# Mutations at a nanobody interface with a DUF1805 protein

An arginine on a short helix is the most distinctive residue of this site, with both polar and nonpolar binder side chains gathered around it. The target is a DUF1805 domain-containing protein from unclassified Candidatus Omnitrophota, and the binder is a 119-residue nanobody.

Target sequence: MFVYRRIKVGEKELDAFRIKLASKSLIVIVGNKGYIMCGYLDMAVADKFKDVAVRVSGVDTISQVLRAKVESCSKNAHRLGIYKGQPITEVIEIIG

Starting nanobody: EVQLLESGGGLVQPGGSLRLSCAASGRSLSDADLAWFRQAPGKERELVSEILSSGRTSYADSVKGRFTISRDNSKNTLYLQMNSLKPEDTAVYYCNAYIFGRDPDTMYWGQGTLVTVSS

This is the structural model for those sequences.
């Protein structure tokens, strides 16, 4: 199953995707400057490509991602002021 | 326009109970993912409980067994039953709704209701 949703948080609009896999869902929220992904994100790969990338864990739905906090982020995300423990709604103001 | 209005907060002694309500206007909550957050003075806002449109619920470890989240779609209202209250539960409680729309889905917050647990 594949779900695409256009989402609005504050003044920012982003694209959000959810794909049900075997036991977990692959979830990505894509902004203008970077993206937020569930625990499937390999941060070493994100850093290799110089992505602005943010990982959250323990999520199965798009709304749960929006309610989460940063579990880890790429070097380029960190340069934009993103940090571990930061609420995702604040991250969206940066990357959206 | 969607508005969320919390009520039911107040002063209560340790061991007591309160029931919070969050009434929505402007849009139906029947196809929404809902949650309660709380923020104590000097602390970060934290997720307390959520109830998804599927009916699935979850709770923060600190409130499991004491708090119960529920919804009444006919009244367009979210509830939080809080039992065995502790001073550590003192906070402003916020209603949160992620409402599925045609374009776009939108997240809304209420104004908050104060719960004080004190002798």

Numbering is sequential along each chain and follows no antibody scheme. The arginine, target Arg67, meets binder Asp33, Ala35, Phe37, Glu50 and Asn96. The binder's third complementarity-determining region (CDR3) also covers a hydrophobic patch formed by target Ile7, Ile62 and Leu66, and runs alongside the target strand from Arg5 to Lys8.

All structures and changes in binding described here are computed, not measured. Each variant is compared with the parent sequence, the best design up to that point.

## Tyr98Phe

Binder Tyr98, in CDR3, rests against target Ile7, Ile62, Ser63 and Leu66. The predicted effect of Tyr98Phe on binding is favorable, and the mutation is carried forward.

Phenylalanine keeps the same partners. Binder Thr106 and Met107 gain contact with target Lys8 and Val9, respectively, while binder Glu44 loses its salt bridge to target Lys69. This largely nonpolar patch probably suits a ring with no hydroxyl to bury.

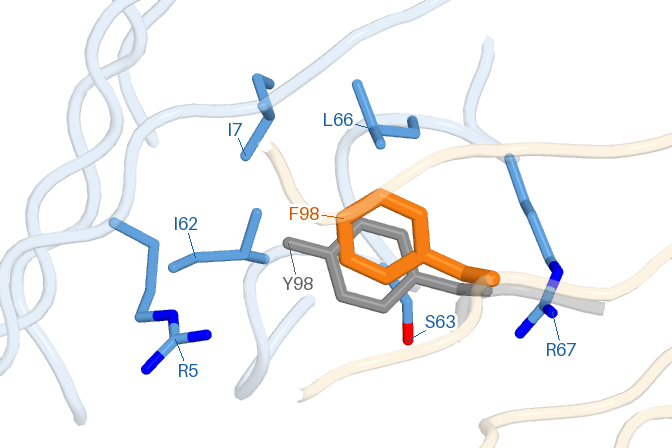
Tyr98Phe is shown near target Ile7, Ile62, Ser63 and Leu66, with the old side chain gray, the new one orange and target residues blue. Here and below, any dashes link polar atoms that lie close in one sampled model; the text follows the consensus of the predictions, so the two can differ.

## Asp105Lys

Binder Asp105, in CDR3, forms a salt bridge with target Arg5 and backbone hydrogen bonds with target Arg6 and Lys8. With Asp105Lys in place, the nanobody is predicted to bind far worse. No reliable bound structure emerges, but lysine would be expected to replace attraction to the arginine with repulsion.

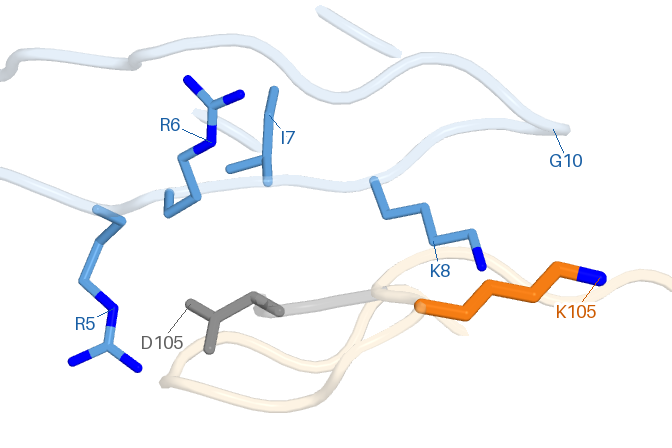
Asp105Lys is overlaid on the parent pose beside target Arg5, Arg6 and Lys8.

## Asp33Asn

Binder Asp33, in CDR1, lies against target Ser63, hydrogen-bonds to it and makes a backbone hydrogen bond with target Arg67. Asp33Asn is expected to leave the nanobody far less able to bind. The variant's placement is uncertain. Since asparagine is similar in size, the loss probably reflects a need for the carboxylate's charge or hydrogen-bond acceptors.

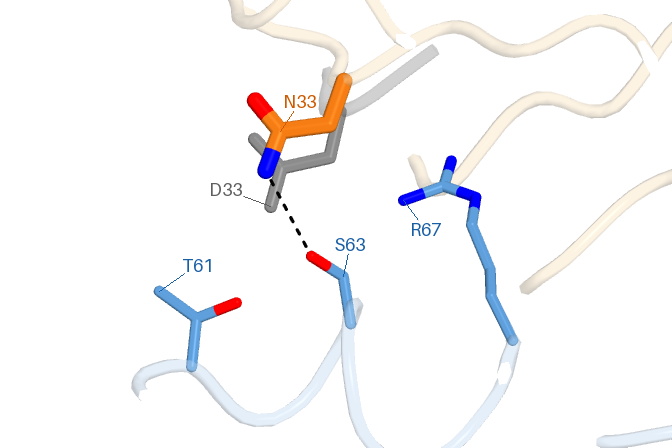
Asp33Asn is shown with target Thr61, Ser63 and Arg67.

## Asn96Thr

Binder Asn96, at the base of CDR3, hydrogen-bonds to target Arg67. Of the parent sequence and the Asn96Thr variant, the better predicted binder is the parent, by a wide margin. The new contacts cannot be assigned with confidence, though the shorter, branched threonine may fail to reach the arginine.

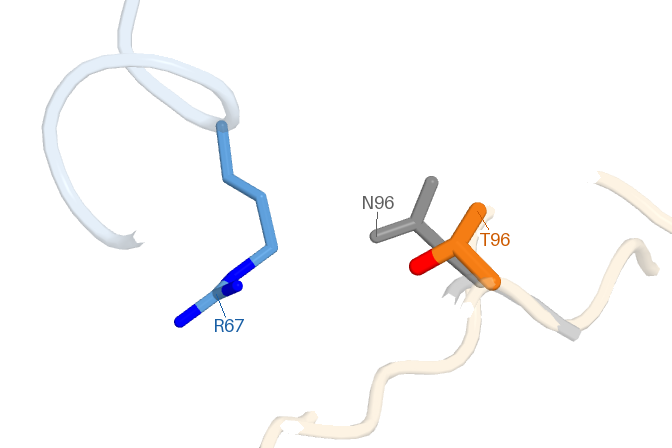
Asn96Thr is shown beside target Arg67.

## Asn96Asp

Asn96Asp puts a negative charge on the same binder partner of target Arg67. The mutation is expected to weaken the complex. Aspartate does form a salt bridge with the arginine, but binder Glu50 already supplies one, and another partly buried carboxylate may cost more than it returns.

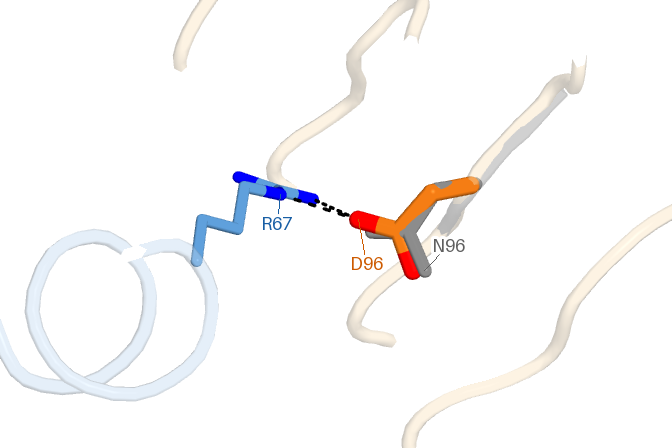
Asn96Asp is shown beside target Arg67.

## Asp33Thr

Asp33Thr replaces the binder aspartate that bonds to target Ser63 and Arg67. Its computed effect on binding is strongly detrimental, and no dependable pose is found. Threonine, like asparagine, is polar but neutral, which again suggests that the carboxylate matters.

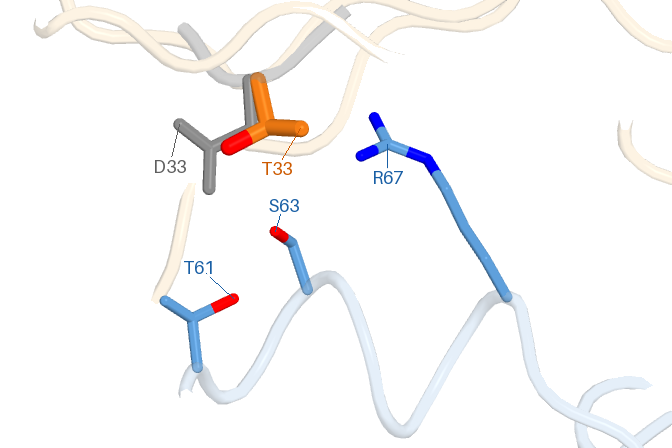
Asp33Thr is overlaid on the parent pose near target Thr61, Ser63 and Arg67.

## Asp105Glu

Asp105Glu lengthens the binder side chain that pairs with target Arg5 while keeping its charge. With glutamate in place, the nanobody is predicted to bind worse.

The salt bridge and backbone bonds persist, and glutamate also lies against the arginine. However, binder Arg56 loses a salt bridge to target Asp60, and binder Phe98 loses contact with target Ile62. The extra methylene may shift the nanobody on the site.

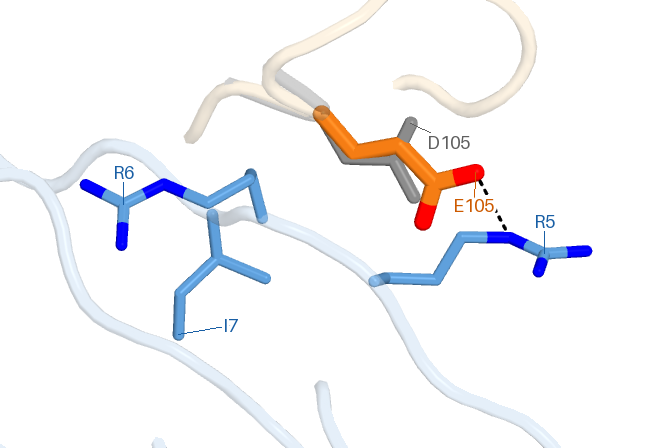
Asp105Glu is shown with target Arg5, Arg6 and Ile7.

## Glu50Thr + Phe98Asp

Binder Glu50, in CDR2, hydrogen-bonds to target Gln64 and pairs with target Arg67, while binder Phe98 covers the hydrophobic patch. Glu50Thr + Phe98Asp is predicted to leave the nanobody much less able to bind. The complex cannot be modelled reliably, and either the missing salt bridge or the missing ring could be responsible.

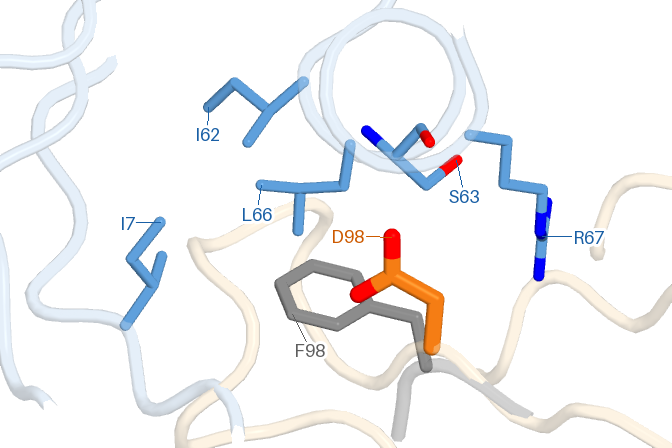
Phe98Asp from the double variant is overlaid on the parent pose near target Ile7, Ile62 and Leu66.

## Phe98Asp

Phe98Asp alone removes the binder ring that touches target Ile7, Ile62, Ser63 and Leu66. Between this variant and the parent sequence, the prediction strongly favors the parent. The pose is again unresolved, plausibly because a small charged group is a poor match for nonpolar side chains. This mutation suffices for a large loss, so the effect of Glu50Thr remains unknown.

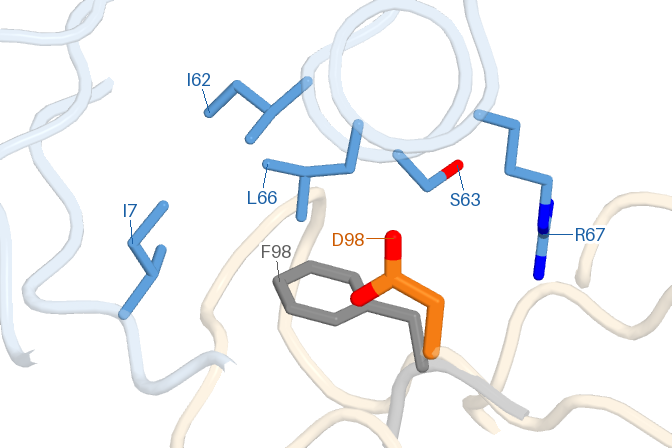
Phe98Asp is overlaid on the parent pose near target Ile7, Ile62, Ser63 and Leu66.

## Ser58Asn + Gly101Asp

Neither binder Ser58, in CDR2, nor Gly101, in CDR3, touches the target consistently. Ser58Asn + Gly101Asp is expected to strengthen the complex, and both mutations enter the parent sequence.

Binder Asn58 only grazes target Gln64 and binder Asp101 has no stable partner, although binder Asp105 now lies closer against target Arg5. Added negative charge may suit the basic target strand, but the contacts offer little explanation and neither mutation can be credited alone.

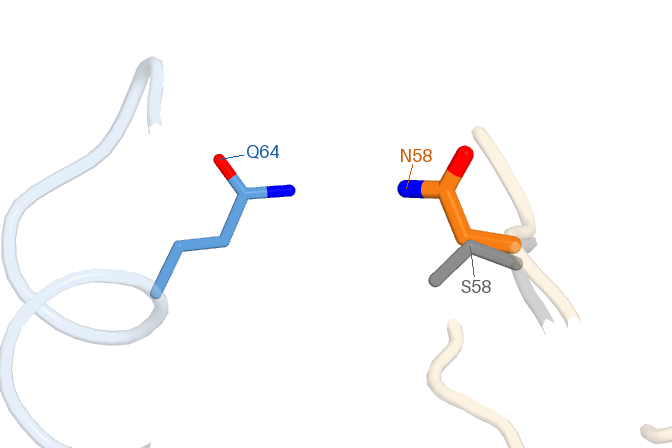
Ser58Asn is shown beside target Gln64.

## Leu34Tyr

Binder Leu34, in CDR1, has only marginal contact with target Arg67. The predicted effect of Leu34Tyr on binding is strongly detrimental. Tyrosine makes the same marginal contact, so the interface does not explain the result. The larger ring may disturb the nanobody's own packing.

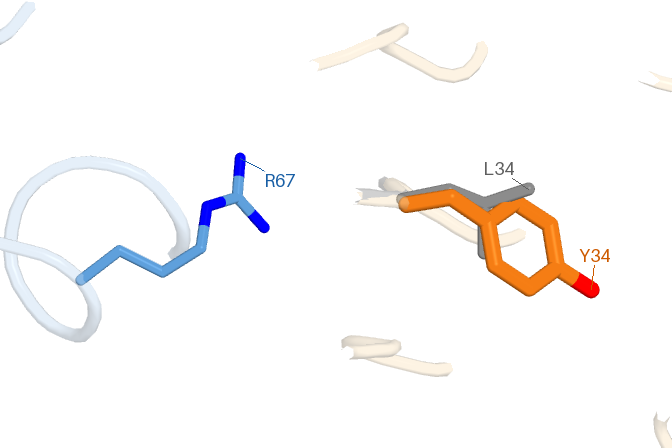
Leu34Tyr is shown near target Arg67.

## Asn96Asp in the updated parent sequence

In the current parent sequence, binder Asn96 only brushes target Arg67. With Asn96Asp in place, the nanobody is predicted to bind far worse. The salt bridge forms again, but binder Glu50 no longer packs against target Gln64. Crowding of negative charge around the arginine would fit the results in both backgrounds.

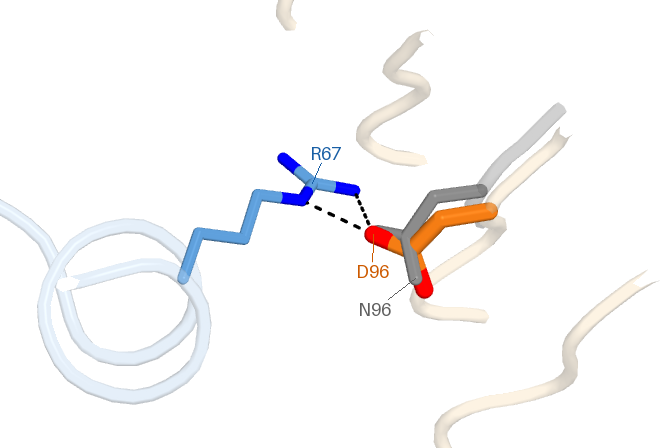
Asn96Asp is shown with target Arg67.

## Asn58Arg + Met107Ile

Binder Asn58 lightly touches target Gln64, while binder Met107, in CDR3, contacts target Val9 and Leu66 and shares a backbone hydrogen bond with target Lys8. Asn58Arg + Met107Ile is expected to leave the nanobody far less able to bind. No trustworthy pose results. Branching at position 107 or positive charge at 58 could be at fault, and this variant does not separate them.

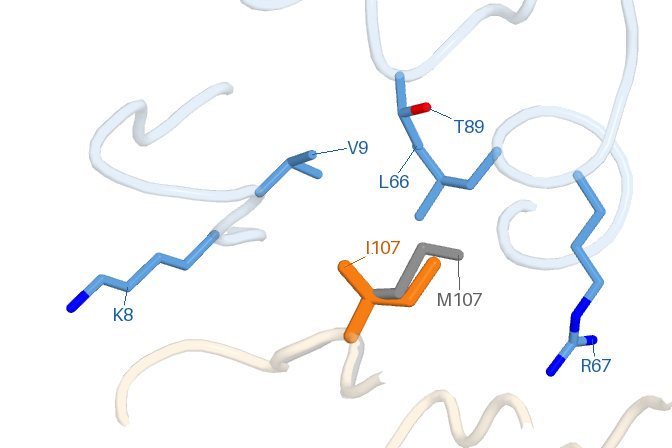
Met107Ile is shown with target Lys8, Val9 and Leu66.

## Phe98Tyr

Phe98Tyr restores the hydroxyl to the binder ring lying on target Ile7, Ile62, Ser63 and Leu66. Of the two designs, the parent sequence is by far the better predicted binder.

The ring keeps its partners, and binder Phe100 and Asp105 gain contact with target Arg5 and Ile7, respectively. However, binder Thr106 and Met107 lose their hold on target Lys8 and Val9. This mirrors Tyr98Phe and suggests that the hydroxyl keeps this stretch of CDR3 from settling against the strand.

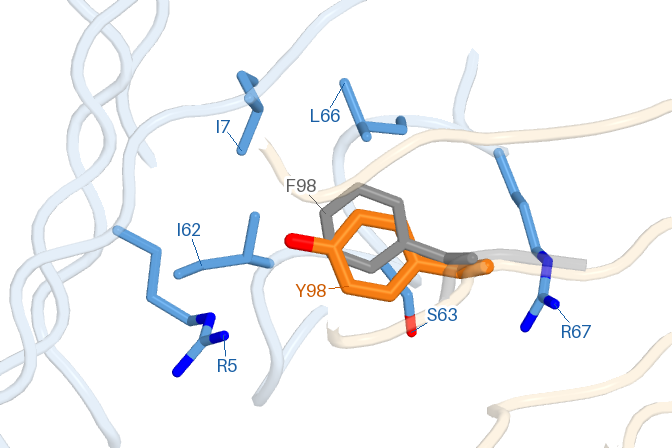
Phe98Tyr is shown with target Ile7, Ile62, Ser63 and Leu66.

## Thr106Gln

Binder Thr106, in CDR3, rests against target Lys8. Thr106Gln is expected to weaken the complex greatly. Glutamine still touches the lysine, but binder Met107 loses its backbone bond there and its contact with target Val9, while binder Phe98 parts from target Ile62. The β-branched threonine probably helps hold the loop in an extended shape.

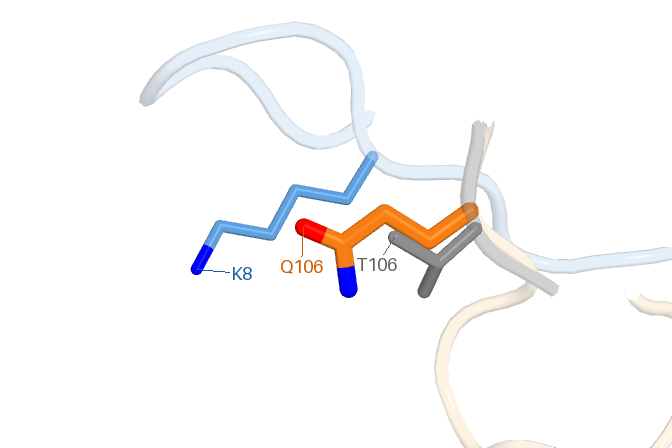
Thr106Gln is shown beside target Lys8.

## Pro104Ile

Binder Pro104, in CDR3, lies against target Arg6, Ile7 and Lys8. The computed effect of Pro104Ile on binding is favorable, and the mutation is retained.

Isoleucine keeps those contacts and also reaches target Glu13. Binder Asp101 gains a backbone hydrogen bond with target Arg5, while binder Asp105 packs less closely there but keeps its salt bridge. Greater reach and release from proline's backbone constraint may both contribute.

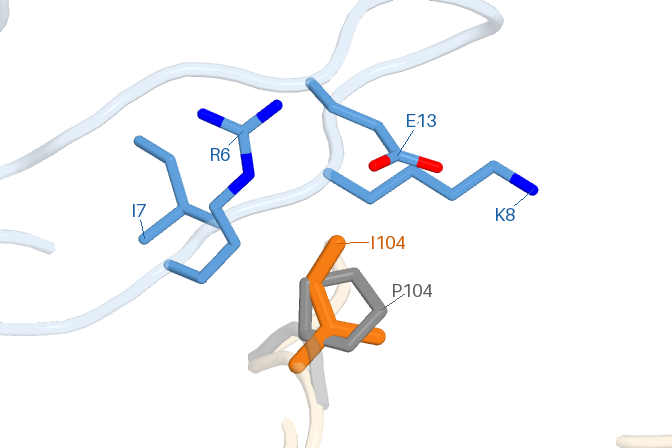
Pro104Ile is shown with target Arg6, Ile7, Lys8 and Glu13.

## Asp105Ala

Asp105Ala removes the binder carboxylate that pairs with target Arg5. With alanine in place, the nanobody is predicted to bind far worse. The backbone bonds to target Arg6 and Lys8 survive and binder Phe100 now touches target Arg5, which points to the lost salt bridge as the likely cause.

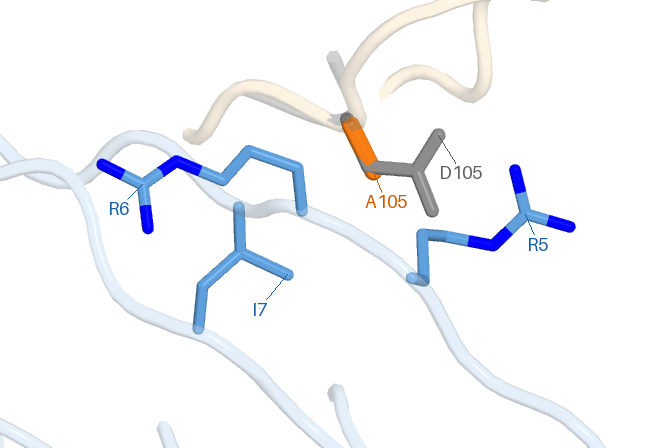
Asp105Ala is shown with target Arg5, Arg6 and Ile7.

## Arg102Tyr + Ile104Phe

In CDR3, binder Arg102 has no persistent target partner, whereas Ile104 contacts target Arg6, Ile7, Lys8 and Glu13. Arg102Tyr + Ile104Phe is expected to leave the nanobody less able to bind. Binder Tyr102 remains unengaged, Phe104 keeps the same partners, and Asp105 regains packing against target Arg5. These contacts do not account for the loss or assign it to either mutation.

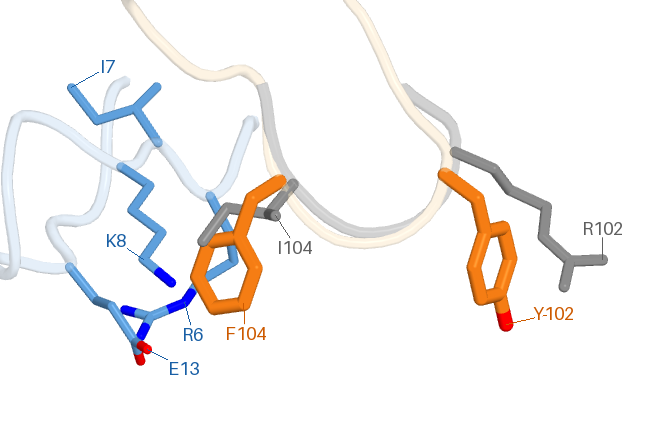
Arg102Tyr + Ile104Phe is shown with target Arg6, Ile7, Lys8 and Glu13.

## Ile104Tyr + Met107Glu

Binder Ile104 lies on the target strands, and binder Met107 touches target Val9 and Leu66. Between the parent sequence and Ile104Tyr + Met107Glu, the prediction heavily favors the parent.

Tyrosine adds a hydrogen bond to target Glu13, while glutamate keeps the contacts with target Lys8 and Val9 but loses Leu66. A charge beside the hydrophobic patch is a plausible cause, although the ring at position 104 may also contribute.

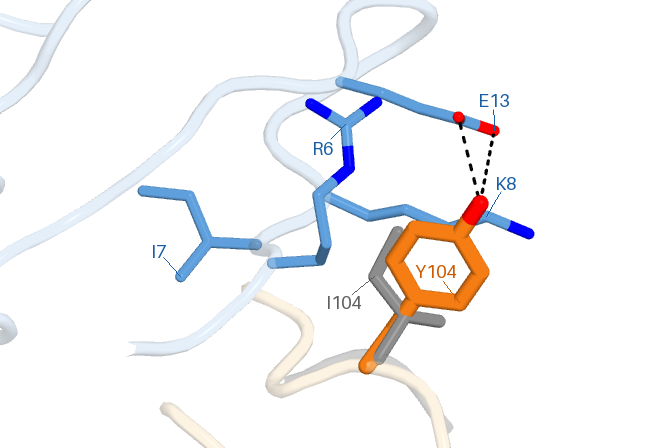
Ile104Tyr is shown with target Arg6, Ile7, Lys8 and Glu13.

## Tyr98Phe + Ser58Asn + Gly101Asp + Pro104Ile

The best design overall carries these four mutations. It is predicted to bind far better than the starting nanobody, and its interface is modelled with confidence.

Final nanobody: EVQLLESGGGLVQPGGSLRLSCAASGRSLSDADLAWFRQAPGKERELVSEILSSGRTNYADSVKGRFTISRDNSKNTLYLQMNSLKPEDTAVYYCNAFIFDRDIDTMYWGQGTLVTVSS

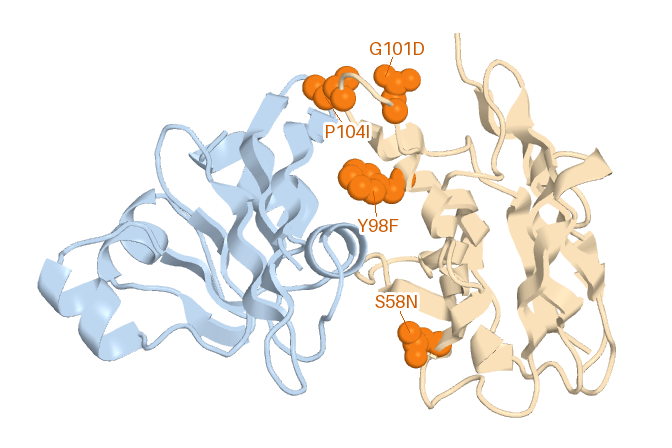
The final complex is shown with the target pale blue, the binder pale orange and the side chains that differ from the start as orange spheres.

At the target helix, the predictions favor a binder with aspartate at 33 for target Ser63 and neutral asparagine at 96 for target Arg67, whose charge is already paired with binder Glu50. Over target Ile7, Ile62 and Leu66, they favor phenylalanine at 98, with neither a hydroxyl nor a charge.

Along the target strand, the preferred CDR3 has aliphatic isoleucine at 104, a short acid at 105 to meet target Arg5, and threonine at 106. Methionine at 107, asparagine at 58 and aspartate at 101 are also favored, though only on the evidence of paired mutations.

The predictions argue against neutralizing binder Asp33 or Asp105, lengthening Asp105 or reversing its charge, adding an acid at 96 or 98, and placing tyrosine at 34. An extra salt bridge or hydrogen bond does not by itself improve predicted binding, so each mutation is best judged together with what happens to the neighboring contacts.